Mutations in a minibinder against a CheY-like protein

The target is a CheY-like chemotaxis protein from Amorphus, or possibly one domain of it. Its site is a mostly helical surface, bordered by loops, that mixes charged and hydrophobic side chains.

Target sequence: MAPFKILMCDDEAEIVEELSEFFNEHGWEVRLCHNTVDAKRLLVEGPRPDLLLTDLRLDDRDGTSLIAFAQALPKEMRPQLHAIMTGYVIEDTTADDLGADVLYLKPVDPVALLNDVERRLAI

Starting 69-residue binder: SEEEMQRARIYLELIKEAVLQIAEANGLEGGVESEEEIKKIIEEAVAGMNVEELKTLLDELIEEVDALQ

Modelled complex:
């Protein structure tokens, strides 16, 4: 079975490198990016990720523009699962309000995150 | 080809986005009118570039965007 692929987008390099290593150790193919322009380019060039995981505030812009871009891609290029990581939640804001499938509050427990995304991708 | 034209359009849009981020980081405060002027300048500057030239330019701009962080 081919490994799951994640495109992980966050400008906090040290934290995301640890999370990246955790996913990699658990058999995922990880690509990192630190800005929205690079993330959009990687989505267009492929390969198609199973999971797009992005910080809500990527490069001082909102990560929802990245999510909207990804959701507008043709099906064969579009991530299966769109997830947002955030350090804060505006009251009553849901993942769906932001165009994503799920929100994760920082700090993120890597084990809990991995289990949840694998459960969601199995469906 | 249709795929090359579509990719070139996407690269152009990403080039515009990258340049605007670089400009903002260098203290250029922009409104909608400023952004439209920058986008027009970019379109004129890359007029005649093929998809591979646009990709090369985009790759260079992404490196610059990364260096801002």
């Amino acid at each position: 079975m081919a490994p799951f692929k994640i495109l992980m987008c966050d400008d906090e390099a040290e934290i995301v490198e640890e999370l990246s290593e955790f996913f990699n150790e658990h058999g995922w193919e990880v690509r990192l990016c630190h800005n929205t322009v690079d993330a959009k380019r990687l989505l267009v060039e492929g390969p198609r990720p199973d999971l797009l995981l992005t910080d809500l505030r990527l490069d001082d812009r909102d990560g929802t523009s990245l999510i909207a871009f990804a959701q507008a891609l043709p099906k064969e290029m579009r991530p299966q699962l769109h997830a947002i990581m955030t350090g804060y939640v505006i009251e009553d804001t849901t993942a769906d309000d932001l165009g994503a499938d799920v929100l994760y509050l920082k700090p993120v427990d890597p084990v809990a995150l991995l289990n949840d995304v694998e459960r969601r991708l199995a469906i | 080809s249709e795929e090359e034209m579509q990719r070139a359009r996407i690269y152009l849009e990403l080039i515009k986005e990258a340049v605007l981020q670089i400009a903002e980081a260098n203290g250029l405060e922009g409104g909608v009118e400023s952004e439209e002027e920058i986008k027009k300048i970019i379109e004129e500057a890359v007029a005649g570039m093929n998809v591979e030239e646009l990709k090369t330019l985009l790759d260079e701009l992404i490196e610059e965007v990364d260096a801002l962080q």

The target's Val37, Asp38, Lys40, Arg41, Val44 and Glu45 form the middle of the site, facing binder helices 1 and 3. All structures and binding effects described here come from computation rather than experiment. Mutations are always in the binder, and each mutant is compared with the template, the best design so far.

The first mutant has leucine in place of Ile10, which rests on target Val44, and threonine in place of Glu17, which touches target Val37 and forms a salt bridge with Lys40. The modelled interface deteriorates sharply, and the binder cannot be placed reliably. Threonine is short and uncharged, so loss of the salt bridge is a plausible cause, though the leucine may contribute.

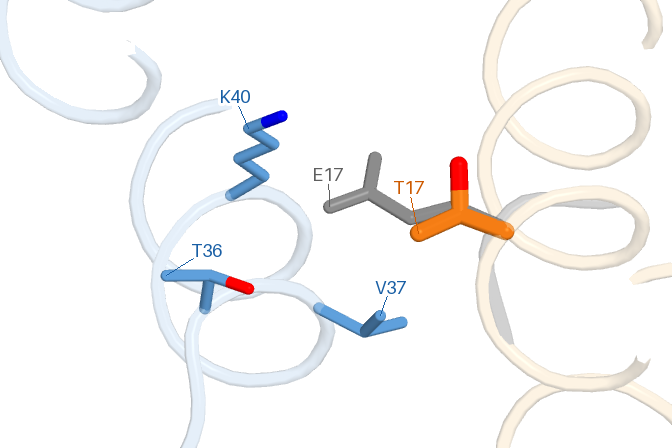
Threonine in place of Glu17, overlaid on the template's pose near target Val37 and Lys40, with the old side chain gray, the new one orange and target residues blue. Dashes in these pictures mark polar contacts in a single prediction; a bond that most other predictions lack is treated as absent in the text.

Next come phenylalanine in place of Gln6, which has no stable contact, and asparagine in place of Asp66, which hydrogen-bonds to target Asn35 but lies near the like-charged Asp38. The pair is predicted to strengthen binding and is carried forward. Phe6 lies against target Pro74 and Met77, while Asn66 keeps the hydrogen bond without the charge. Binder Ile10 also reaches target Phe69, although binder Glu17 and Ala18 ease away from target Val37. Added hydrophobic burial, reduced repulsion or both could explain the gain.

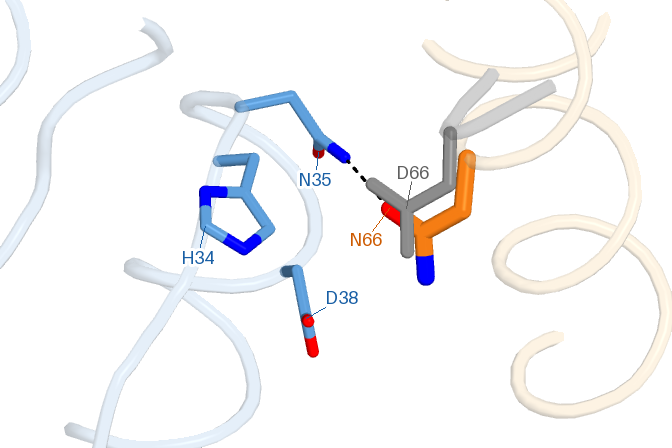
Asparagine in place of Asp66, with target His34, Asn35 and Asp38.

Leucine in place of Glu17, the partner of target Lys40, is combined with tyrosine in place of Ile62, which sits among target Val37, Asp38 and Arg41. This mutant ranks far lower, with no dependable binding arrangement. Leucine cannot form the salt bridge, and tyrosine may be too bulky for the space that isoleucine fills.

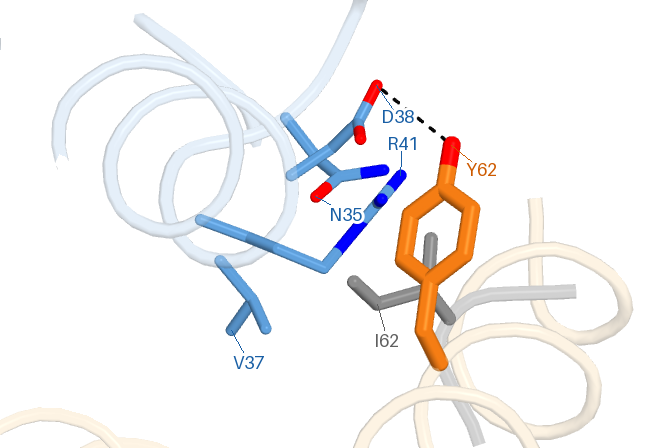
Tyrosine in place of Ile62, with target Val37, Asp38 and Arg41.

Binder Leu14 lies against target Lys40 and Arg41, and binder Leu58 against the same arginine. Tryptophan in place of Leu14, with histidine in place of Leu58, is predicted to weaken binding greatly. The binder's position becomes uncertain. Leucines probably suit the hydrocarbon stems of these long target side chains better than rigid rings do.

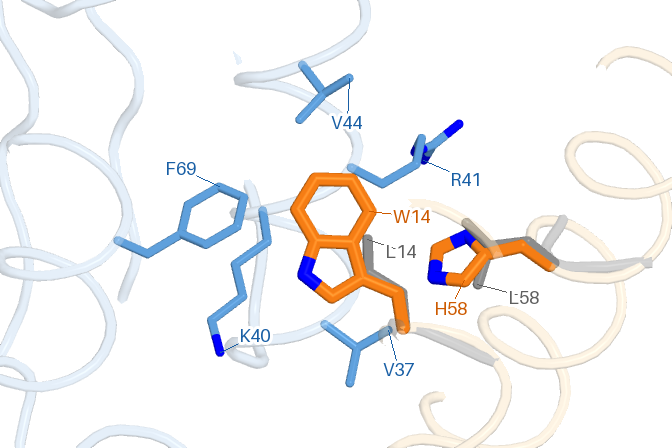
Tryptophan in place of Leu14 and histidine in place of Leu58, overlaid on the template's pose near target Lys40 and Arg41.

Another mutant carries tryptophan in place of Leu58 and lysine in place of Asp59. Both old residues engage target Arg41, the leucine by packing and the aspartate by a salt bridge. The combination is predicted to be strongly deleterious and yields no trustworthy complex. The large ring may crowd the arginine, and the lysine may repel it.

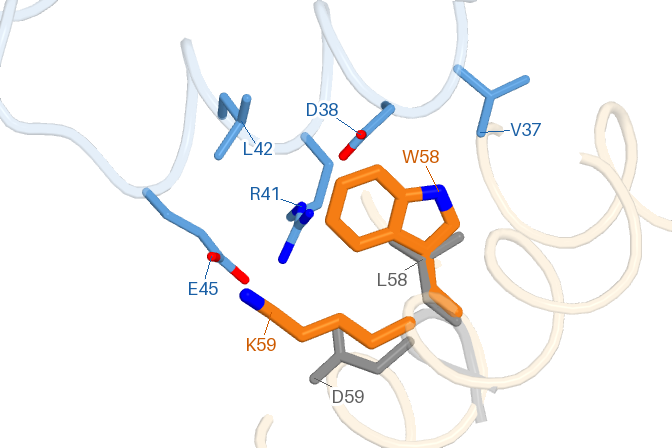
Tryptophan in place of Leu58 and lysine in place of Asp59, overlaid on the template's pose near target Arg41 and Glu45.

On helix 1, asparagine goes in place of Tyr11, which touches and hydrogen-bonds to target Glu45, and methionine in place of Leu14, which covers target Lys40 and Arg41. The modelled interface deteriorates severely, leaving the docking unresolved. Asparagine is probably too short to reach the glutamate, and flexible methionine may fit less snugly than leucine.

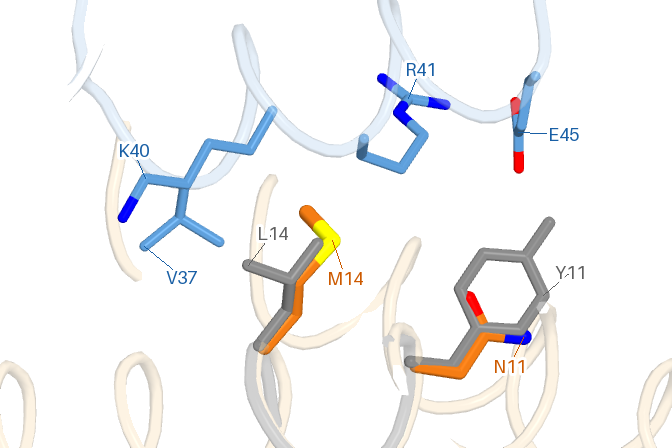
Asparagine in place of Tyr11 and methionine in place of Leu14, overlaid on the template's pose near target Lys40, Arg41 and Glu45.

Tyrosine in place of Arg7, which leans on target Val44, comes with asparagine in place of Glu36, a helix 2 residue without a lasting target contact. The mutant ranks higher and becomes the template. Tyr7 meets the same valine, and Asn36 stays off the interface. An aromatic ring may cover the valine better than arginine does, but the unchanged contacts leave the cause open.

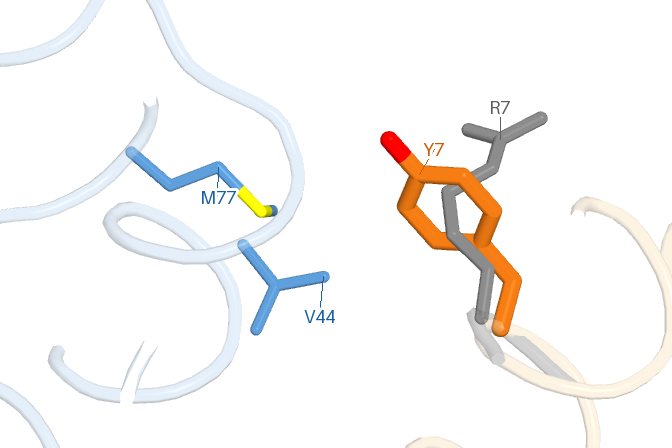
Tyrosine in place of Arg7, with target Val44 and Met77.

The next mutations are valine in place of Ala18, which grazes target Val37, and glutamate in place of Gln21, which in this template only brushes target Thr36, Val37 and Asp59. Together they are predicted to weaken binding substantially. Val18 now sits against target Val37, while Glu21 skims that valine and target Asn35. These contacts do not explain the loss, though crowding or a new negative charge near target Asp59 might.

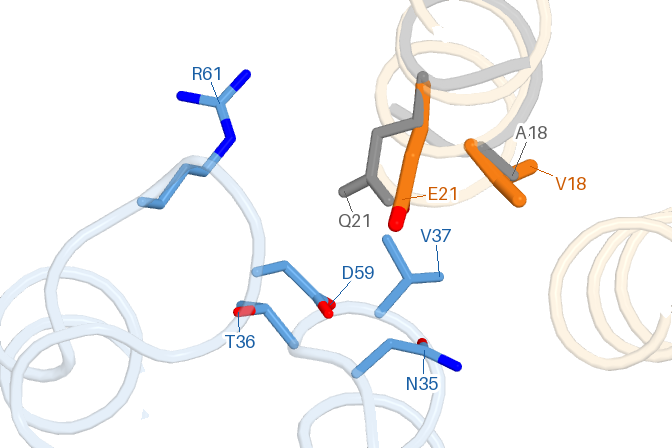
Valine in place of Ala18 and glutamate in place of Gln21, with target Asn35, Val37 and Asp59.

Phenylalanine in place of Tyr7, which covers target Val44, is paired with isoleucine in place of Asn66, which hydrogen-bonds to target Asn35. The change is predicted to be neutral, and the template stays. Phe7 keeps the valine contact, suggesting that the hydroxyl is dispensable. Ile66 makes only glancing contacts and binder Val65 leaves target Asn35. Perhaps in compensation, binder Gln21 meets target Arg61 and binder Gln69 bonds to the backbone of target His34.

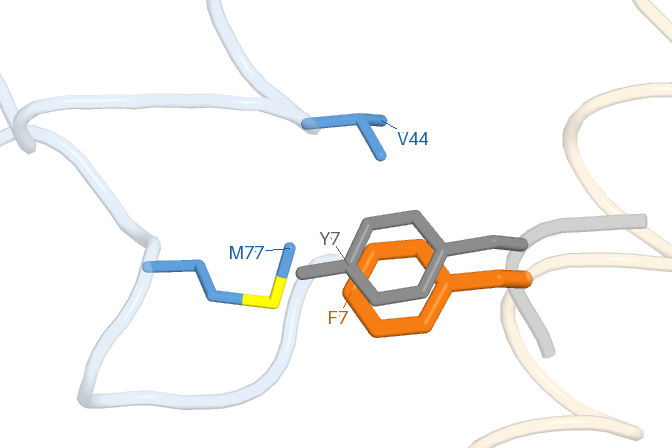
Phenylalanine in place of Tyr7, with target Val44 and Met77.

Aspartate is then put in place of both Tyr11, the hydrogen-bond partner of target Glu45, and Leu14, the neighbour of target Lys40 and Arg41. The result ranks far lower and has no credible docked position. Asp11 probably repels the glutamate. Asp14 complements the nearby positive charges in principle, but it removes hydrophobic surface and is likely costly to bury.

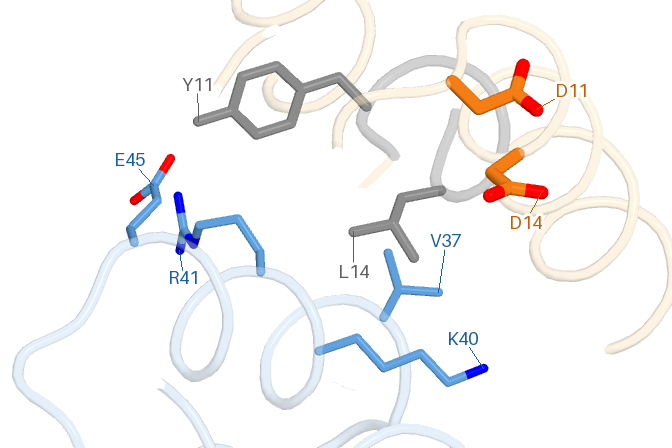
Aspartate in place of Tyr11 and Leu14, overlaid on the template's pose near target Lys40, Arg41 and Glu45.

Aspartate in place of Glu17 shortens the side chain paired with target Lys40, and alanine in place of Ile62 shortens the one touching target Val37, Asp38 and Arg41. The modelled interface deteriorates markedly. Asp17 touches target Val37 but loses the salt bridge and approaches the target's negative Asp60, while Ala62 retains only the arginine contact. Both losses probably matter, despite a new contact between binder Leu20 and target Arg61.

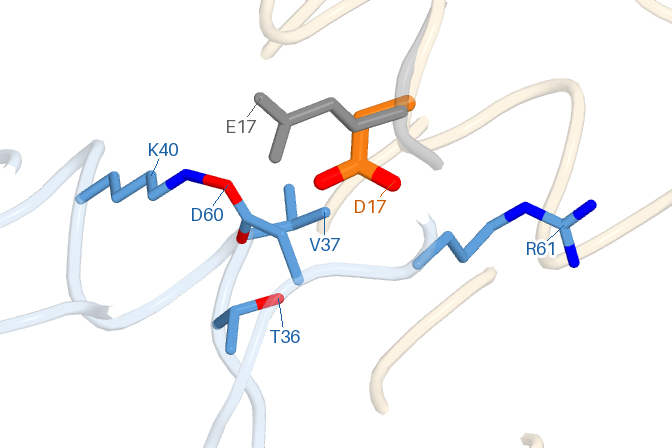
Aspartate in place of Glu17, with target Val37, Lys40 and Asp60.

Arginine in place of Glu37, which has no regular target partner, accompanies histidine in place of Asp59, which bridges to target Arg41 but sits near the like-charged Glu45. The modelled interface improves, and both mutations are kept. His59 rests on target Arg41 and hydrogen-bonds to Glu45, while binder Arg37 makes no stable contact. Binder Gln69 engages target His34, and binder Lys55 loses its salt bridge to target Glu45. Histidine plausibly suits both of its oppositely charged neighbours, although the charge reversal on helix 2 could also contribute.

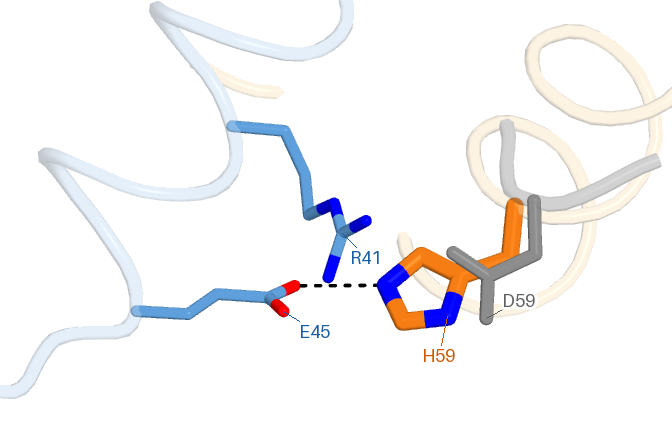
Histidine in place of binder Asp59, with target Arg41 and Glu45.

In this template, binder Tyr7 still covers target Val44, and binder Gln21 hydrogen-bonds to target Asp59. Serine in place of Tyr7, with alanine in place of Gln21, is predicted to be deleterious. Neither new residue holds a target contact, presumably because both are too short.

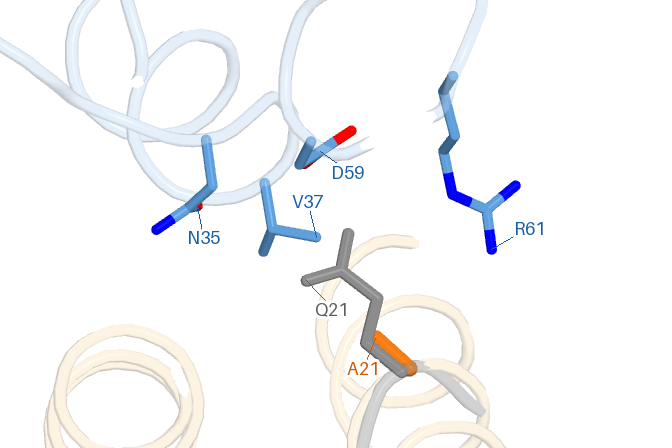
Alanine in place of Gln21, with target Val37, Asp59 and Arg61.

Alanine in place of Phe6, which contacts target Pro74 and Met77, is tried with serine in place of Glu17, which lies along target Lys40 and pairs with its charge. Binding is predicted to weaken greatly, and no reliable orientation emerges. The likely cause is the removal of a hydrophobic contact and a salt bridge at once.

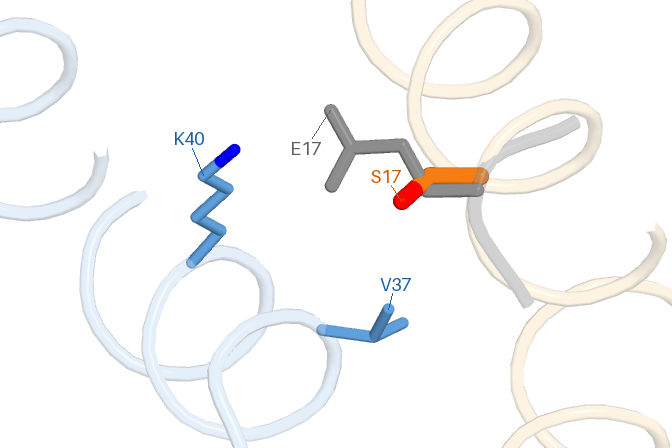
Serine in place of Glu17, with target Val37 and Lys40.

Valine goes in place of Leu14, beside target Lys40 and Arg41, and tyrosine in place of Leu58, beside that same arginine. The mutant ranks far below the template. Val14 reaches only the lysine, while Tyr58 still meets the arginine. The binder gains contacts around target Thr36 and Val37, but its Tyr11, His59 and Ile62 lose contacts with target Glu45, Arg41 and Asp38, respectively. Altered side-chain sizes at the centre seem to shift the whole interface.

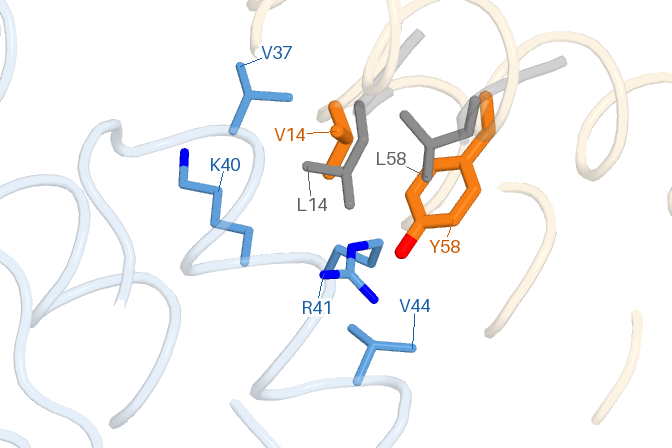
Valine in place of Leu14 and tyrosine in place of Leu58, with target Lys40 and Arg41.

Leucine in place of Glu17, the salt-bridge partner of target Lys40, now comes with serine in place of Ala18, which lightly touches target Val37. The pair is predicted to be highly deleterious, and the binder's placement is unclear. The missing charge pair is again a likely cause, though a polar serine beside the valine may add to it.

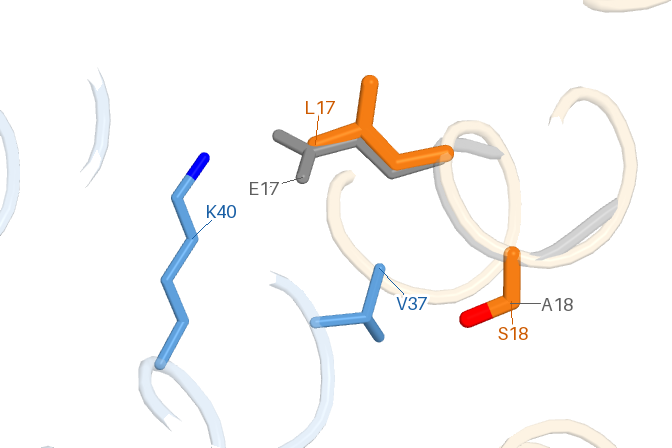
Leucine in place of Glu17 and serine in place of Ala18, overlaid on the template's pose near target Val37 and Lys40.

Methionine in place of Ile10, which contacts target Val44 and Phe69, is combined with arginine in place of Lys55, which only just reaches target Glu45. This mutant ranks about level with the template and is not adopted. Met10 keeps the same hydrophobic partners, Arg55 forms a salt bridge with the glutamate, and binder Tyr11 settles against it too. The added contacts bring no clear gain, perhaps because they are offset by the cost of ordering flexible side chains.

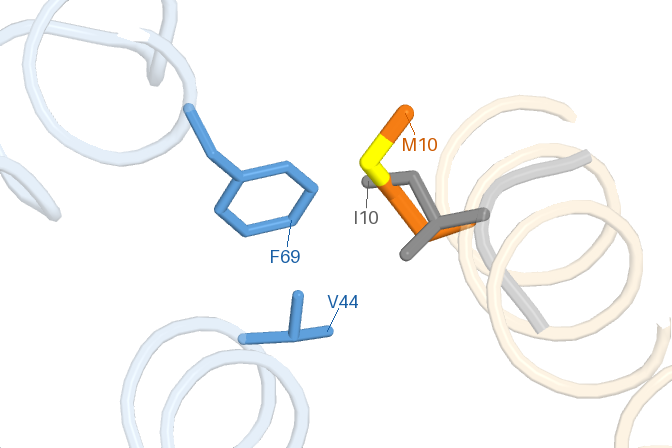
Methionine in place of Ile10, with target Val44 and Phe69.

The best design has phenylalanine in place of Gln6, tyrosine in place of Arg7, asparagine in place of Glu36 and Asp66, arginine in place of Glu37, and histidine in place of Asp59. It ranks far higher than the start, and its interface is predicted with confidence.

Final binder: SEEEMFYARIYLELIKEAVLQIAEANGLEGGVESENRIKKIIEEAVAGMNVEELKTLLHELIEEVNALQ

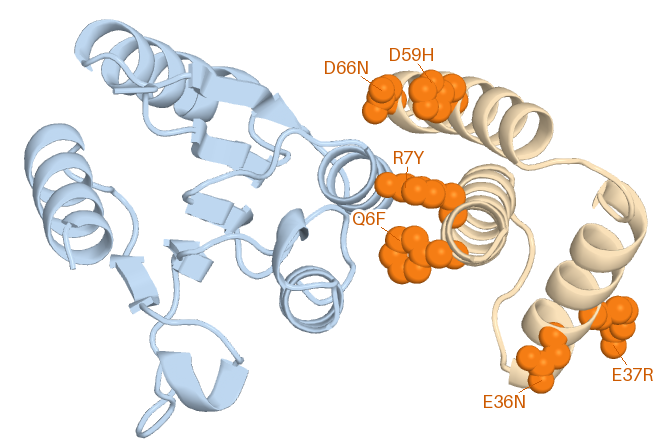
The whole final complex, with the target pale blue, the binder pale orange and side chains that differ from the start as orange spheres.

Because the mutations come in pairs, preferences at single positions are inferences. The predictions favor an aliphatic centre, with binder Leu14, Leu58 and Ile62 covering target Val37 and the stems of Lys40 and Arg41. Beside it, they favor aromatic rings at binder positions 6 and 7 and isoleucine or methionine at 10, against the target patch of Val44, Phe69, Pro74 and Met77.

Among polar contacts, the predictions favor binder Glu17 for target Lys40, binder Tyr11 and His59 for target Glu45, binder Gln21 for target Asp59, and an uncharged residue at position 66 near target Asn35 and Asp38. They argue against shortening or neutralizing binder Glu17, placing acidic groups beside the target's own, and exchanging the central aliphatic residues for rings, charges or smaller side chains.